The target is acetyl-CoA carboxylase from Lactobacillaceae: MNKDLDVIVSRISLLFKRISYTQYWIEVVNDKYDKSYNVFFCQQKKGSHLRSTPVHKIDEYKLEYLEEVITGFRKQSNLTIKYVGFTGEVWPNSQKKIQWEKNHLE

The starting binder is a nanobody, numbered sequentially along its chain: EVQLVESGGGLVQPGGSLRLSCAASGFTISDYYMSWVRQAPGKGLEWIGRISWDGTLRYNPSLQSLVTISRDNSKNTLYLQMNSLRAEDTATYYCARSRHGPYQFDYWGQGTTVTVSS

Co-folded model of the target and the binder:
Amino acid sequence: MNKDLDVIVSRISLLFKRISYTQYWIEVVNDKYDKSYNVFFCQQKKGSHLRSTPVHKIDEYKLEYLEEVITGFRKQSNLTIKYVGFTGEVWPNSQKKIQWEKNHLE
Amino acid sequence: EVQLVESGGGLVQPGGSLRLSCAASGFTISDYYMSWVRQAPGKGLEWIGRISWDGTLRYNPSLQSLVTISRDNSKNTLYLQMNSLRAEDTATYYCARSRHGPYQFDYWGQGTTVTVSS
């Protein structure tokens, strides 16, 4: 059982409330300064500023490990995942580019 | 509405100390990266340091011995303690917010001016 995945799923379940006219997504940020992958729950109600809530810091700084966590997350959630700081990077196992994508057309 | 309001600036003699405050409203500061940045008259912006949402501190290496960043989450306030001030520390001091890291600031305060005069 992946402890980072468990924390992410648990904390997002506490934060996610379906509110009219509100977009929800996850941001995964490559923090090259702290050598971590940081996970944020983001929401933006129409006409309001974006709200960002930190969910978890993944200290295991290896793309192969992050790929495992993300793969597990996708099995449990359809939330859009946006990636920040991964320009030009490729997932080690799937060999797909690390980029913003909605659950669609794959 | 997101607001950042700096205070605590003023005139100080060389060798003196000053503590700046940044009162935040419209968001919880412990959810973001919070930075101090300064600008001397006629100069560019100089990053002083930051406190990450998880409490991790990072400083500009050239200023690390002179400054201390802290926050009080119960007051939603960020602090900058400055010691051994010199004339070259004369600047407008800003606090700034970032979601992703130290360099992508989405909100800034109006600044507070520190003048170090011999």
């Amino acid at each position: 059982m992946n402890k980072d995945l468990d924390v992410i799923v648990s904390r997002i379940s506490l934060l996610f409330k379906r509110i009219s006219y509100t977009q929800y997504w996850i941001e995964v940020v490559n923090d090259k300064y702290d050598k971590s992958y940081n996970v944020f729950f983001c929401q933006q109600k129409k006409g309001s500023h974006l709200r960002s809530t930190p969910v978890h810091k993944i200290d295991e700084y290896k793309l192969e490990y992050l790929e495992e966590v993300i793969t597990g997350f996708r099995k449990q959630s359809n939330l859009t995942i946006k990636y920040v700081g991964f320009t030009g990077e490729v997932w080690p196992n799937s060999q797909k580019k690390i980029q913003w994508e909605k659950n669609h057309l794959e | 509405e997101v607001q950042l309001v700096e205070s605590g600036g003023g005139l100080v003699q060389p060798g003196g100390s000053l503590r700046l405050s940044c009162a935040a409203s419209g968001f919880t500061i412990s959810d973001y990266y919070m930075s101090w940045v300064r600008q001397a008259p006629g100069k560019g912006l100089e990053w002083i340091g930051r406190i990450s949402w998880d409490g991790t501190l990072r400083y500009n290496p050239s200023l690390q011995s002179l400054v201390t960043i802290s926050r009080d989450n119960s007051k939603n306030t960020l602090y900058l303690q400055m010691n051994s001030l010199r004339a070259e520390d004369t600047a407008t001091y800003y606090c700034a917010r970032s979601r992703h890291g130290p360099y992508q600031f989405d909100y800034w305060g109006q600044g507070t001016t520190v003048t170090v005069s011999s």

All structures and binding changes described here are computed by a predictive model, and none is measured experimentally.

Binder R99, in CDR3, forms a salt bridge with target E27 and rests against L50 and S52. What does R99→Y do?

The mutation is predicted to be deleterious, so the starting design stays. The mutant cannot be placed reliably on the target, perhaps because tyrosine has no positive charge to offer E27.

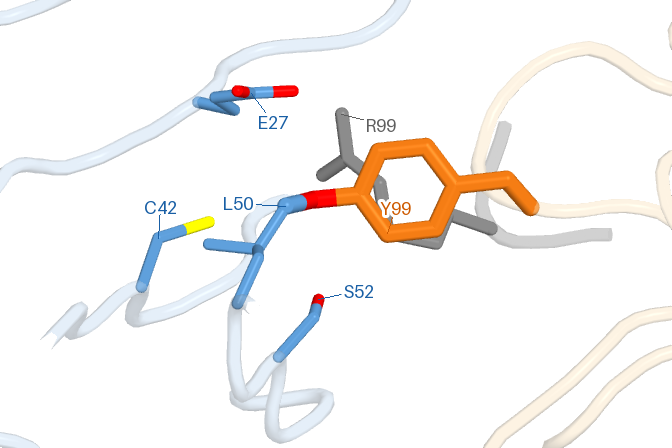
R99→Y, with the old side chain in gray, the new one in orange, and target E27, C42, L50 and S52 in blue. Throughout, dashed lines are the polar contacts of just the one model drawn; some don't hold up in repeat predictions, and the text doesn't count them.

In CDR1, binder Y33 hydrogen-bonds to target D31 and N38. What happens when Y33→F removes its hydroxyl?

The modelled interface improves, and F33 is carried forward. Its ring lies against target F40, while binder W53 and T56 gain hydrogen bonds to target N38 and K57, respectively. Binder Y32 loses target S52, and binder R50 its salt bridge to D34. This mixed exchange offers no clear explanation.

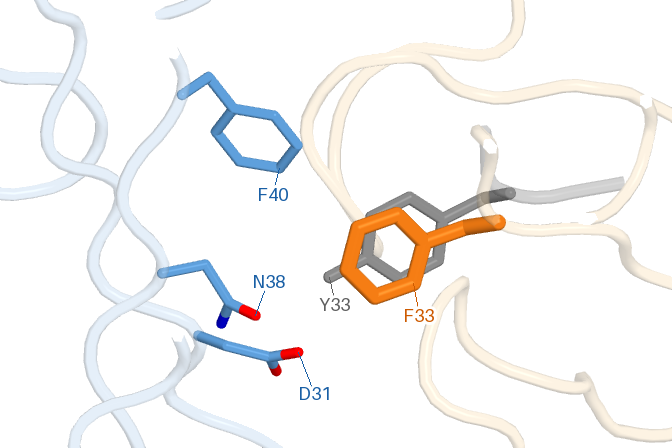
Y33→F beside target D31, N38 and F40.

Binder R58, in CDR2, touches target Y33 and pairs with the charge of D34. How does R58→V fare?

It is predicted to be neutral and is not kept. Valine only grazes target Y33, suggesting that the salt bridge contributes little here.

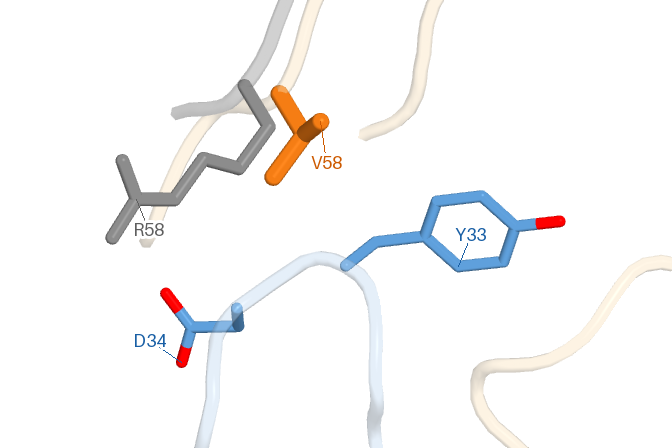
R58→V with target Y33 and D34.

What follows from D31→I, at a binder CDR1 position that leans on target P54?

The swap is predicted to be tolerated, without benefit, and D31 stays. Isoleucine also meets P54, so this contact probably does not depend on charge.

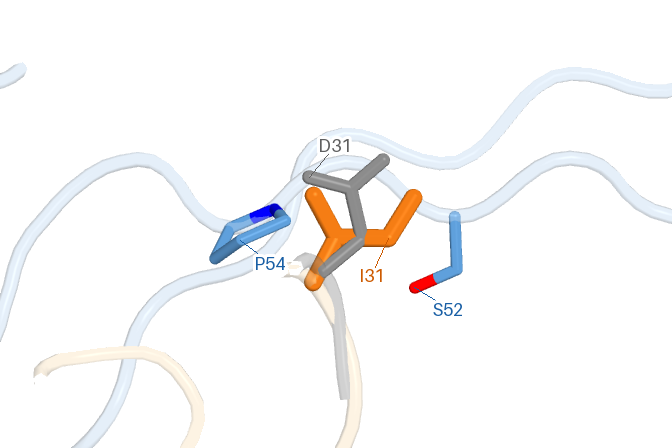
D31→I near target S52 and P54.

Binder F105, in CDR3, has no lasting contact with the target. Does F105→T matter?

The modelled interface is essentially unchanged, and F105 remains. Threonine also finds no steady partner, which may explain the indifference.

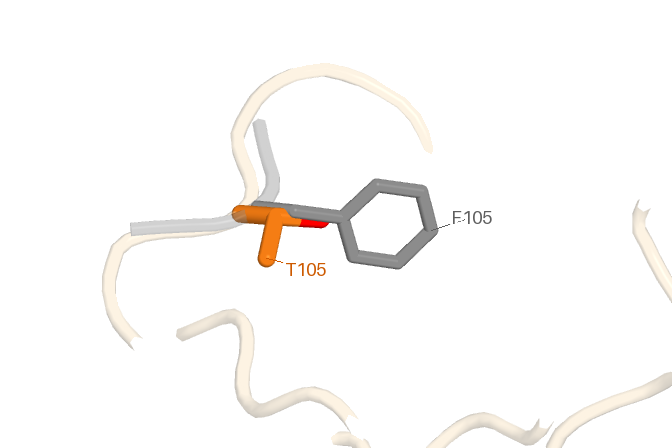
F105→T, with no target residue near enough to draw.

Its neighbour Q104 makes no persistent target contact either. What is the effect of shortening it with Q104→N?

This is predicted to be harmless but is not adopted. Neither amide engages the target consistently, so there is presumably little to gain or lose.

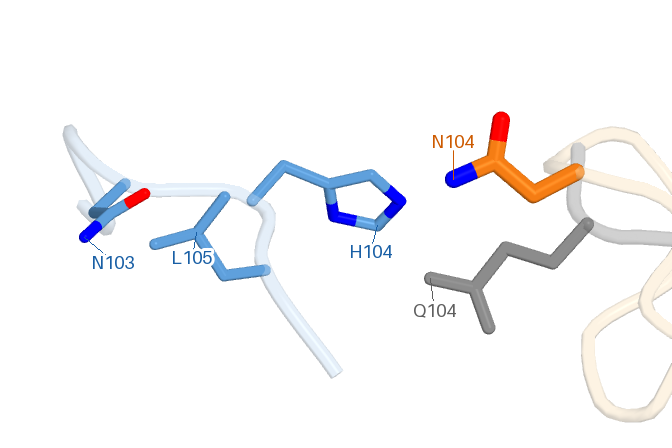
Q104→N with target N103, H104 and L105.

In the best design so far, binder F33 sits against target F40. What comes of F33→S?

The result is a large predicted loss, and F33 is retained. No dependable binding arrangement emerges. Since both tyrosine and phenylalanine can serve here, serine probably lacks the aromatic bulk needed beside F40.

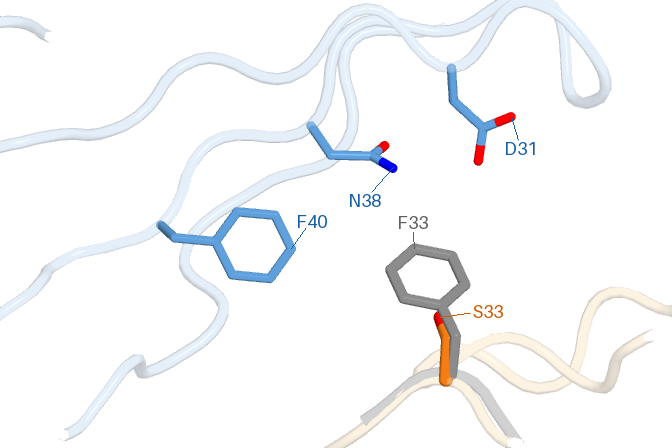
F33→S facing target D31, N38 and F40.

Binder D31 touches target P54. Binder W53, in CDR2, hydrogen-bonds to target N38 and covers F40, P54, H56 and K57, while binder R99 pairs with target E27 and touches L50 and S52. How does D31→I + W53→H + R99→L turn out?

The combination is predicted to be severely damaging and is dropped. Its position on the target is uncertain. As D31→I alone is tolerated, the smaller ring at 53 and the missing charge at 99 are the likelier causes, though their effects cannot be separated.

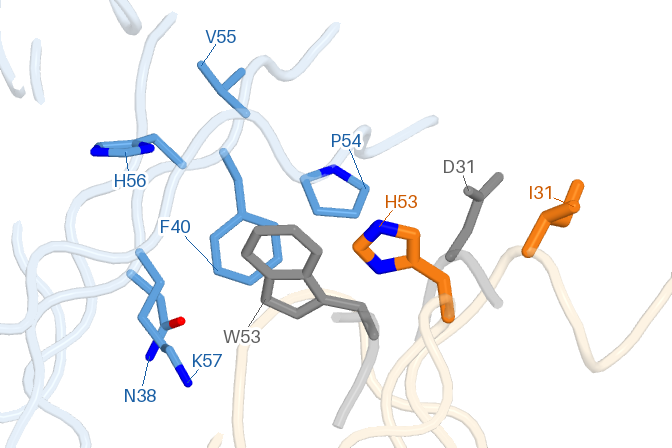
W53→H and D31→I among target N38, F40, P54, H56 and K57.

Binder P102, in CDR3, lies against target D31. What does P102→H bring?

It brings a predicted gain, and H102 joins the best design so far. Histidine only brushes target V29 and N30, and binder R99 loses its contact with S52. These contacts do not explain the gain, although replacing the rigid proline may let the loop settle differently.

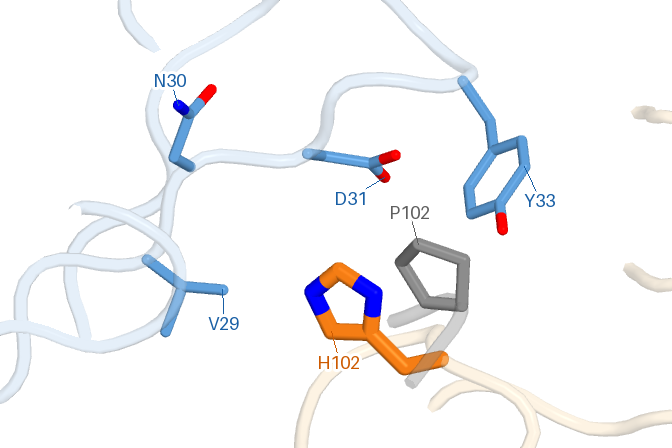
P102→H alongside target V29, N30, D31 and Y33.

Binder W53 hydrogen-bonds to target N38 and spreads across N38, F40, P54, H56 and K57. How does another aromatic residue compare, in W53→Y?

The modelled interface deteriorates sharply, so tryptophan stays. Tyrosine keeps the hydrogen bond and the packing with N38, F40 and P54, but misses H56 and K57. The broader indole ring probably fills this surface better.

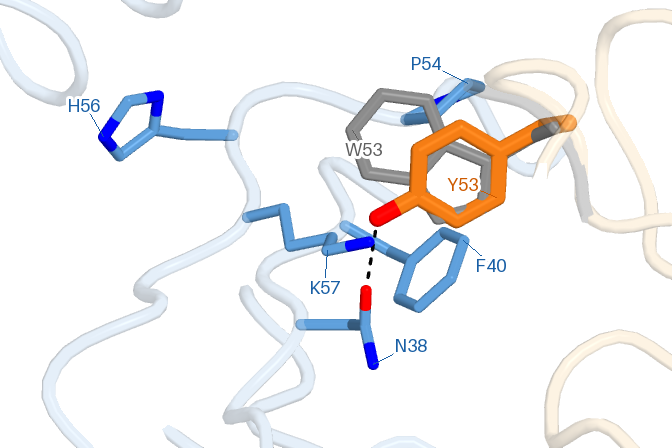
W53→Y against target N38, F40, P54, H56 and K57.

Binder F33 now only skims target D31, N38 and F40, binder R58 hydrogen-bonds to the backbone of target Y33, and binder G101, in CDR3, has no stable partner. What results from F33→Y + R58→N + G101→M?

This mutant is predicted to be harmful and is set aside. Binder Y33 hydrogen-bonds to target D31 and N38, M101 meets target D31 and Y33, and N58 scarcely reaches target D34. Binder T56 and D54 also approach D34. Repulsion between the two aspartates, or the lost backbone bond, might outweigh the new contacts, but no single mutation can be blamed.

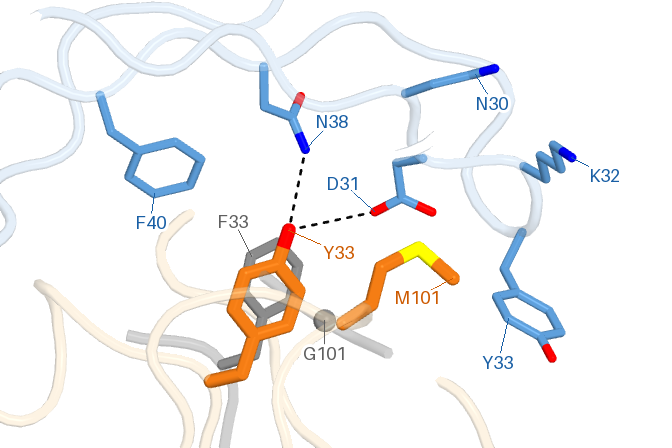
F33→Y and G101→M with target D31, Y33, N38 and F40.

Binder R58 bonds to the backbone of target Y33, a residue that binder Y103 lightly touches, and binder R99 pairs with target E27 while resting on L50. Where does R58→Y + R99→F + Y103→K lead?

It leads to a predicted loss, and none of these mutations is kept. Y58 lies against target Y33, K103 hydrogen-bonds to that residue, and F99 contacts target L50 and S52. The missing E27 salt bridge is a plausible cause, in line with R99→Y, though the other mutations may contribute.

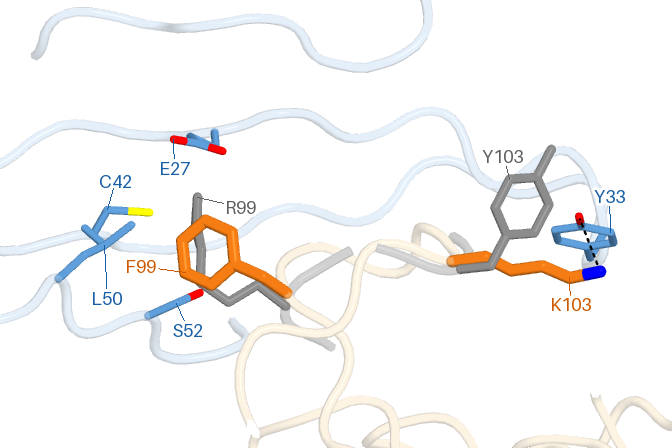
R99→F and Y103→K near target E27, Y33, L50 and S52.

Binder R50, in CDR2, forms a salt bridge with target D31. Binder F33 skims target D31, N38 and F40, and binder G101 has no regular contact. What is the effect of F33→Y + R50→E + G101→M?

The set is predicted to be advantageous and is carried forward whole. Binder Y33 hydrogen-bonds to target N38, M101 settles on the nonpolar target V29, and E50 has no steady partner. Binder Y32 and R99 regain target S52, while W53 loses its bond to N38 and contact with H56, and T56 its bond to K57. The earlier mutant sharing F33→Y + G101→M differs only at 50 and 58, so introducing E50, retaining R58, or both appear to matter.

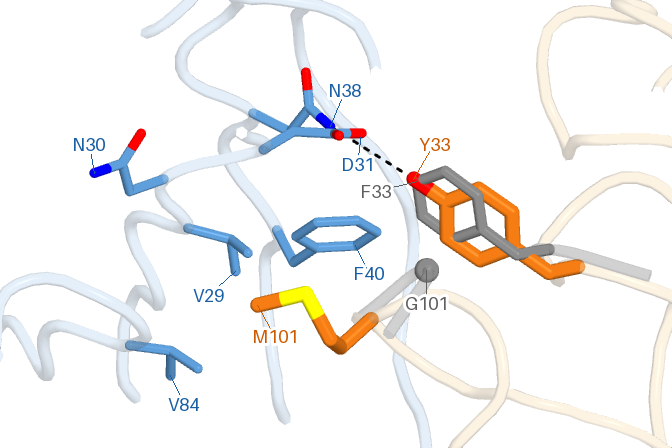
F33→Y and G101→M beside target V29, D31, N38, F40 and V84.

Binder D31 rests on target P54 and binder M101 on target V29, while E50 holds no target residue. How does D31→Y + E50→R + M101→H fare?

It is predicted to be strongly deleterious and is discarded. Y31 touches target T53 and P54, R50 forms a salt bridge with target D34, and H101 contacts target Y33 in place of V29. Binder R58 gains contact with target Y33 as Y103 loses it, and H102 loses a hydrogen bond to target D31. A disturbed CDR3 may be responsible, but the individual contributions are unknown.

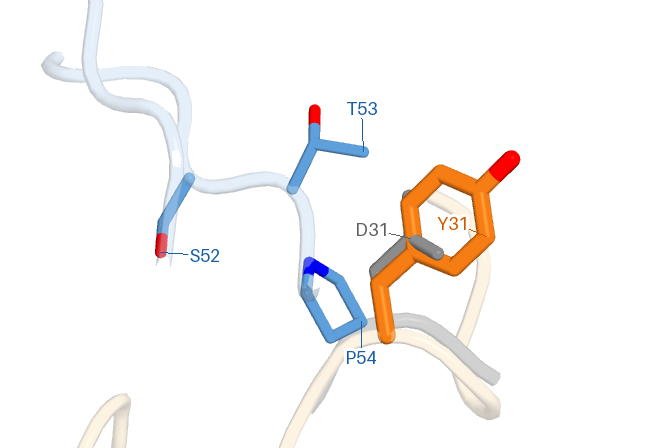
D31→Y next to target S52, T53 and P54.

Binder H102 now hydrogen-bonds to target D31 and lies against target Y33. What happens on returning to the starting residue with H102→P?

A large predicted loss follows, so histidine stays. Proline cannot make the side-chain hydrogen bond and hardly reaches Y33. Binder M101 shifts from target V29 to V84, and R58 meets target Y33. Histidine likely helps through both its own contacts and the loop shape it allows.

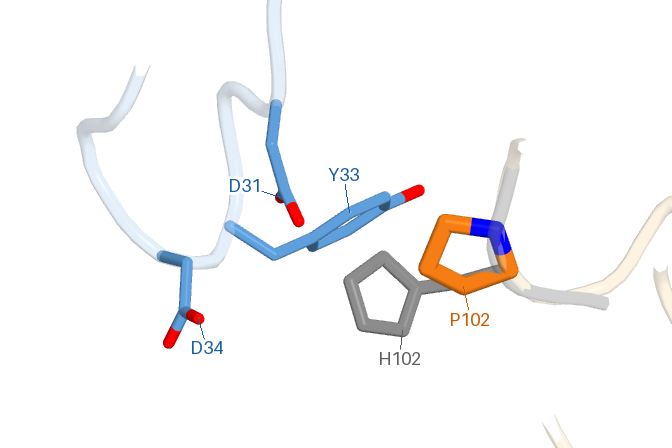
H102→P with target D31, Y33 and D34.

Binder M101 sits on target V29. What does M101→F do to the interface?

The modelled interface deteriorates, and methionine is retained. Phenylalanine reaches both V29 and V84, binder R58 touches target Y33, and H102 gains a hydrogen bond to target D34. However, binder Y32 loses target S52 and Y103 loses target Y33. The rigid ring may displace contacts that flexible methionine accommodates.

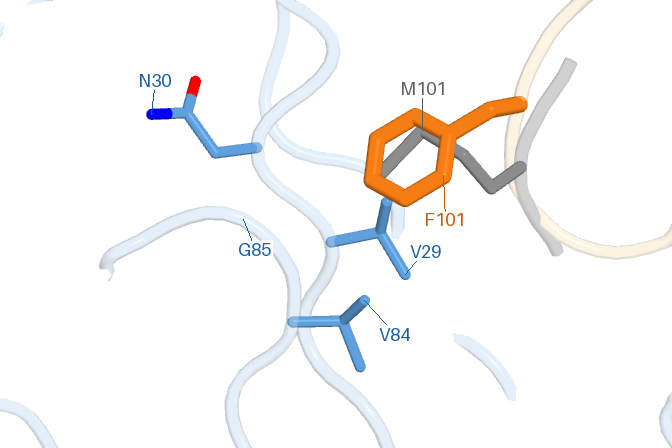
M101→F amid target V29, N30, V84 and G85.

The best design overall carries R50→E + G101→M + P102→H, with position 33 back at tyrosine. It shows a large predicted gain over the start, and its interface is modelled with confidence.

Its sequence is: EVQLVESGGGLVQPGGSLRLSCAASGFTISDYYMSWVRQAPGKGLEWIGEISWDGTLRYNPSLQSLVTISRDNSKNTLYLQMNSLRAEDTATYYCARSRHMHYQFDYWGQGTTVTVSS

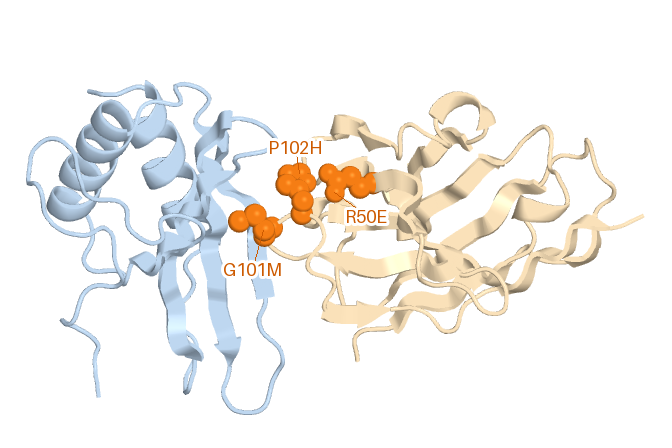
The final complex, with the target pale blue, the binder pale orange, and side chains that differ from the start as orange spheres.

Against this site, made mostly of strands, the predictions favor a binder with a broad tryptophan ring at 53 over target N38, F40 and P54, and an aromatic residue at 33 beside N38 and F40. In CDR3 they favor arginine at 99 to pair with target E27, flexible methionine at 101 on target V29, and histidine at 102 to engage target D31 and Y33. Glutamate at 50 is supported only as part of a combination.

Other binder residues contribute contacts but are untested by mutation: Y32 with the backbone of target S52, D54 with K57, H100 with E27, V29, F40 and V84, and Y107 with H49. Binder positions 31, 58, 104 and 105 tolerate the single mutations tried.

The predictions disfavor serine at 33, a smaller ring at 53, an uncharged residue at 99, phenylalanine at 101 and proline at 102. They also caution against judging a mutation by its own new contacts, since it may cost others elsewhere in the interface.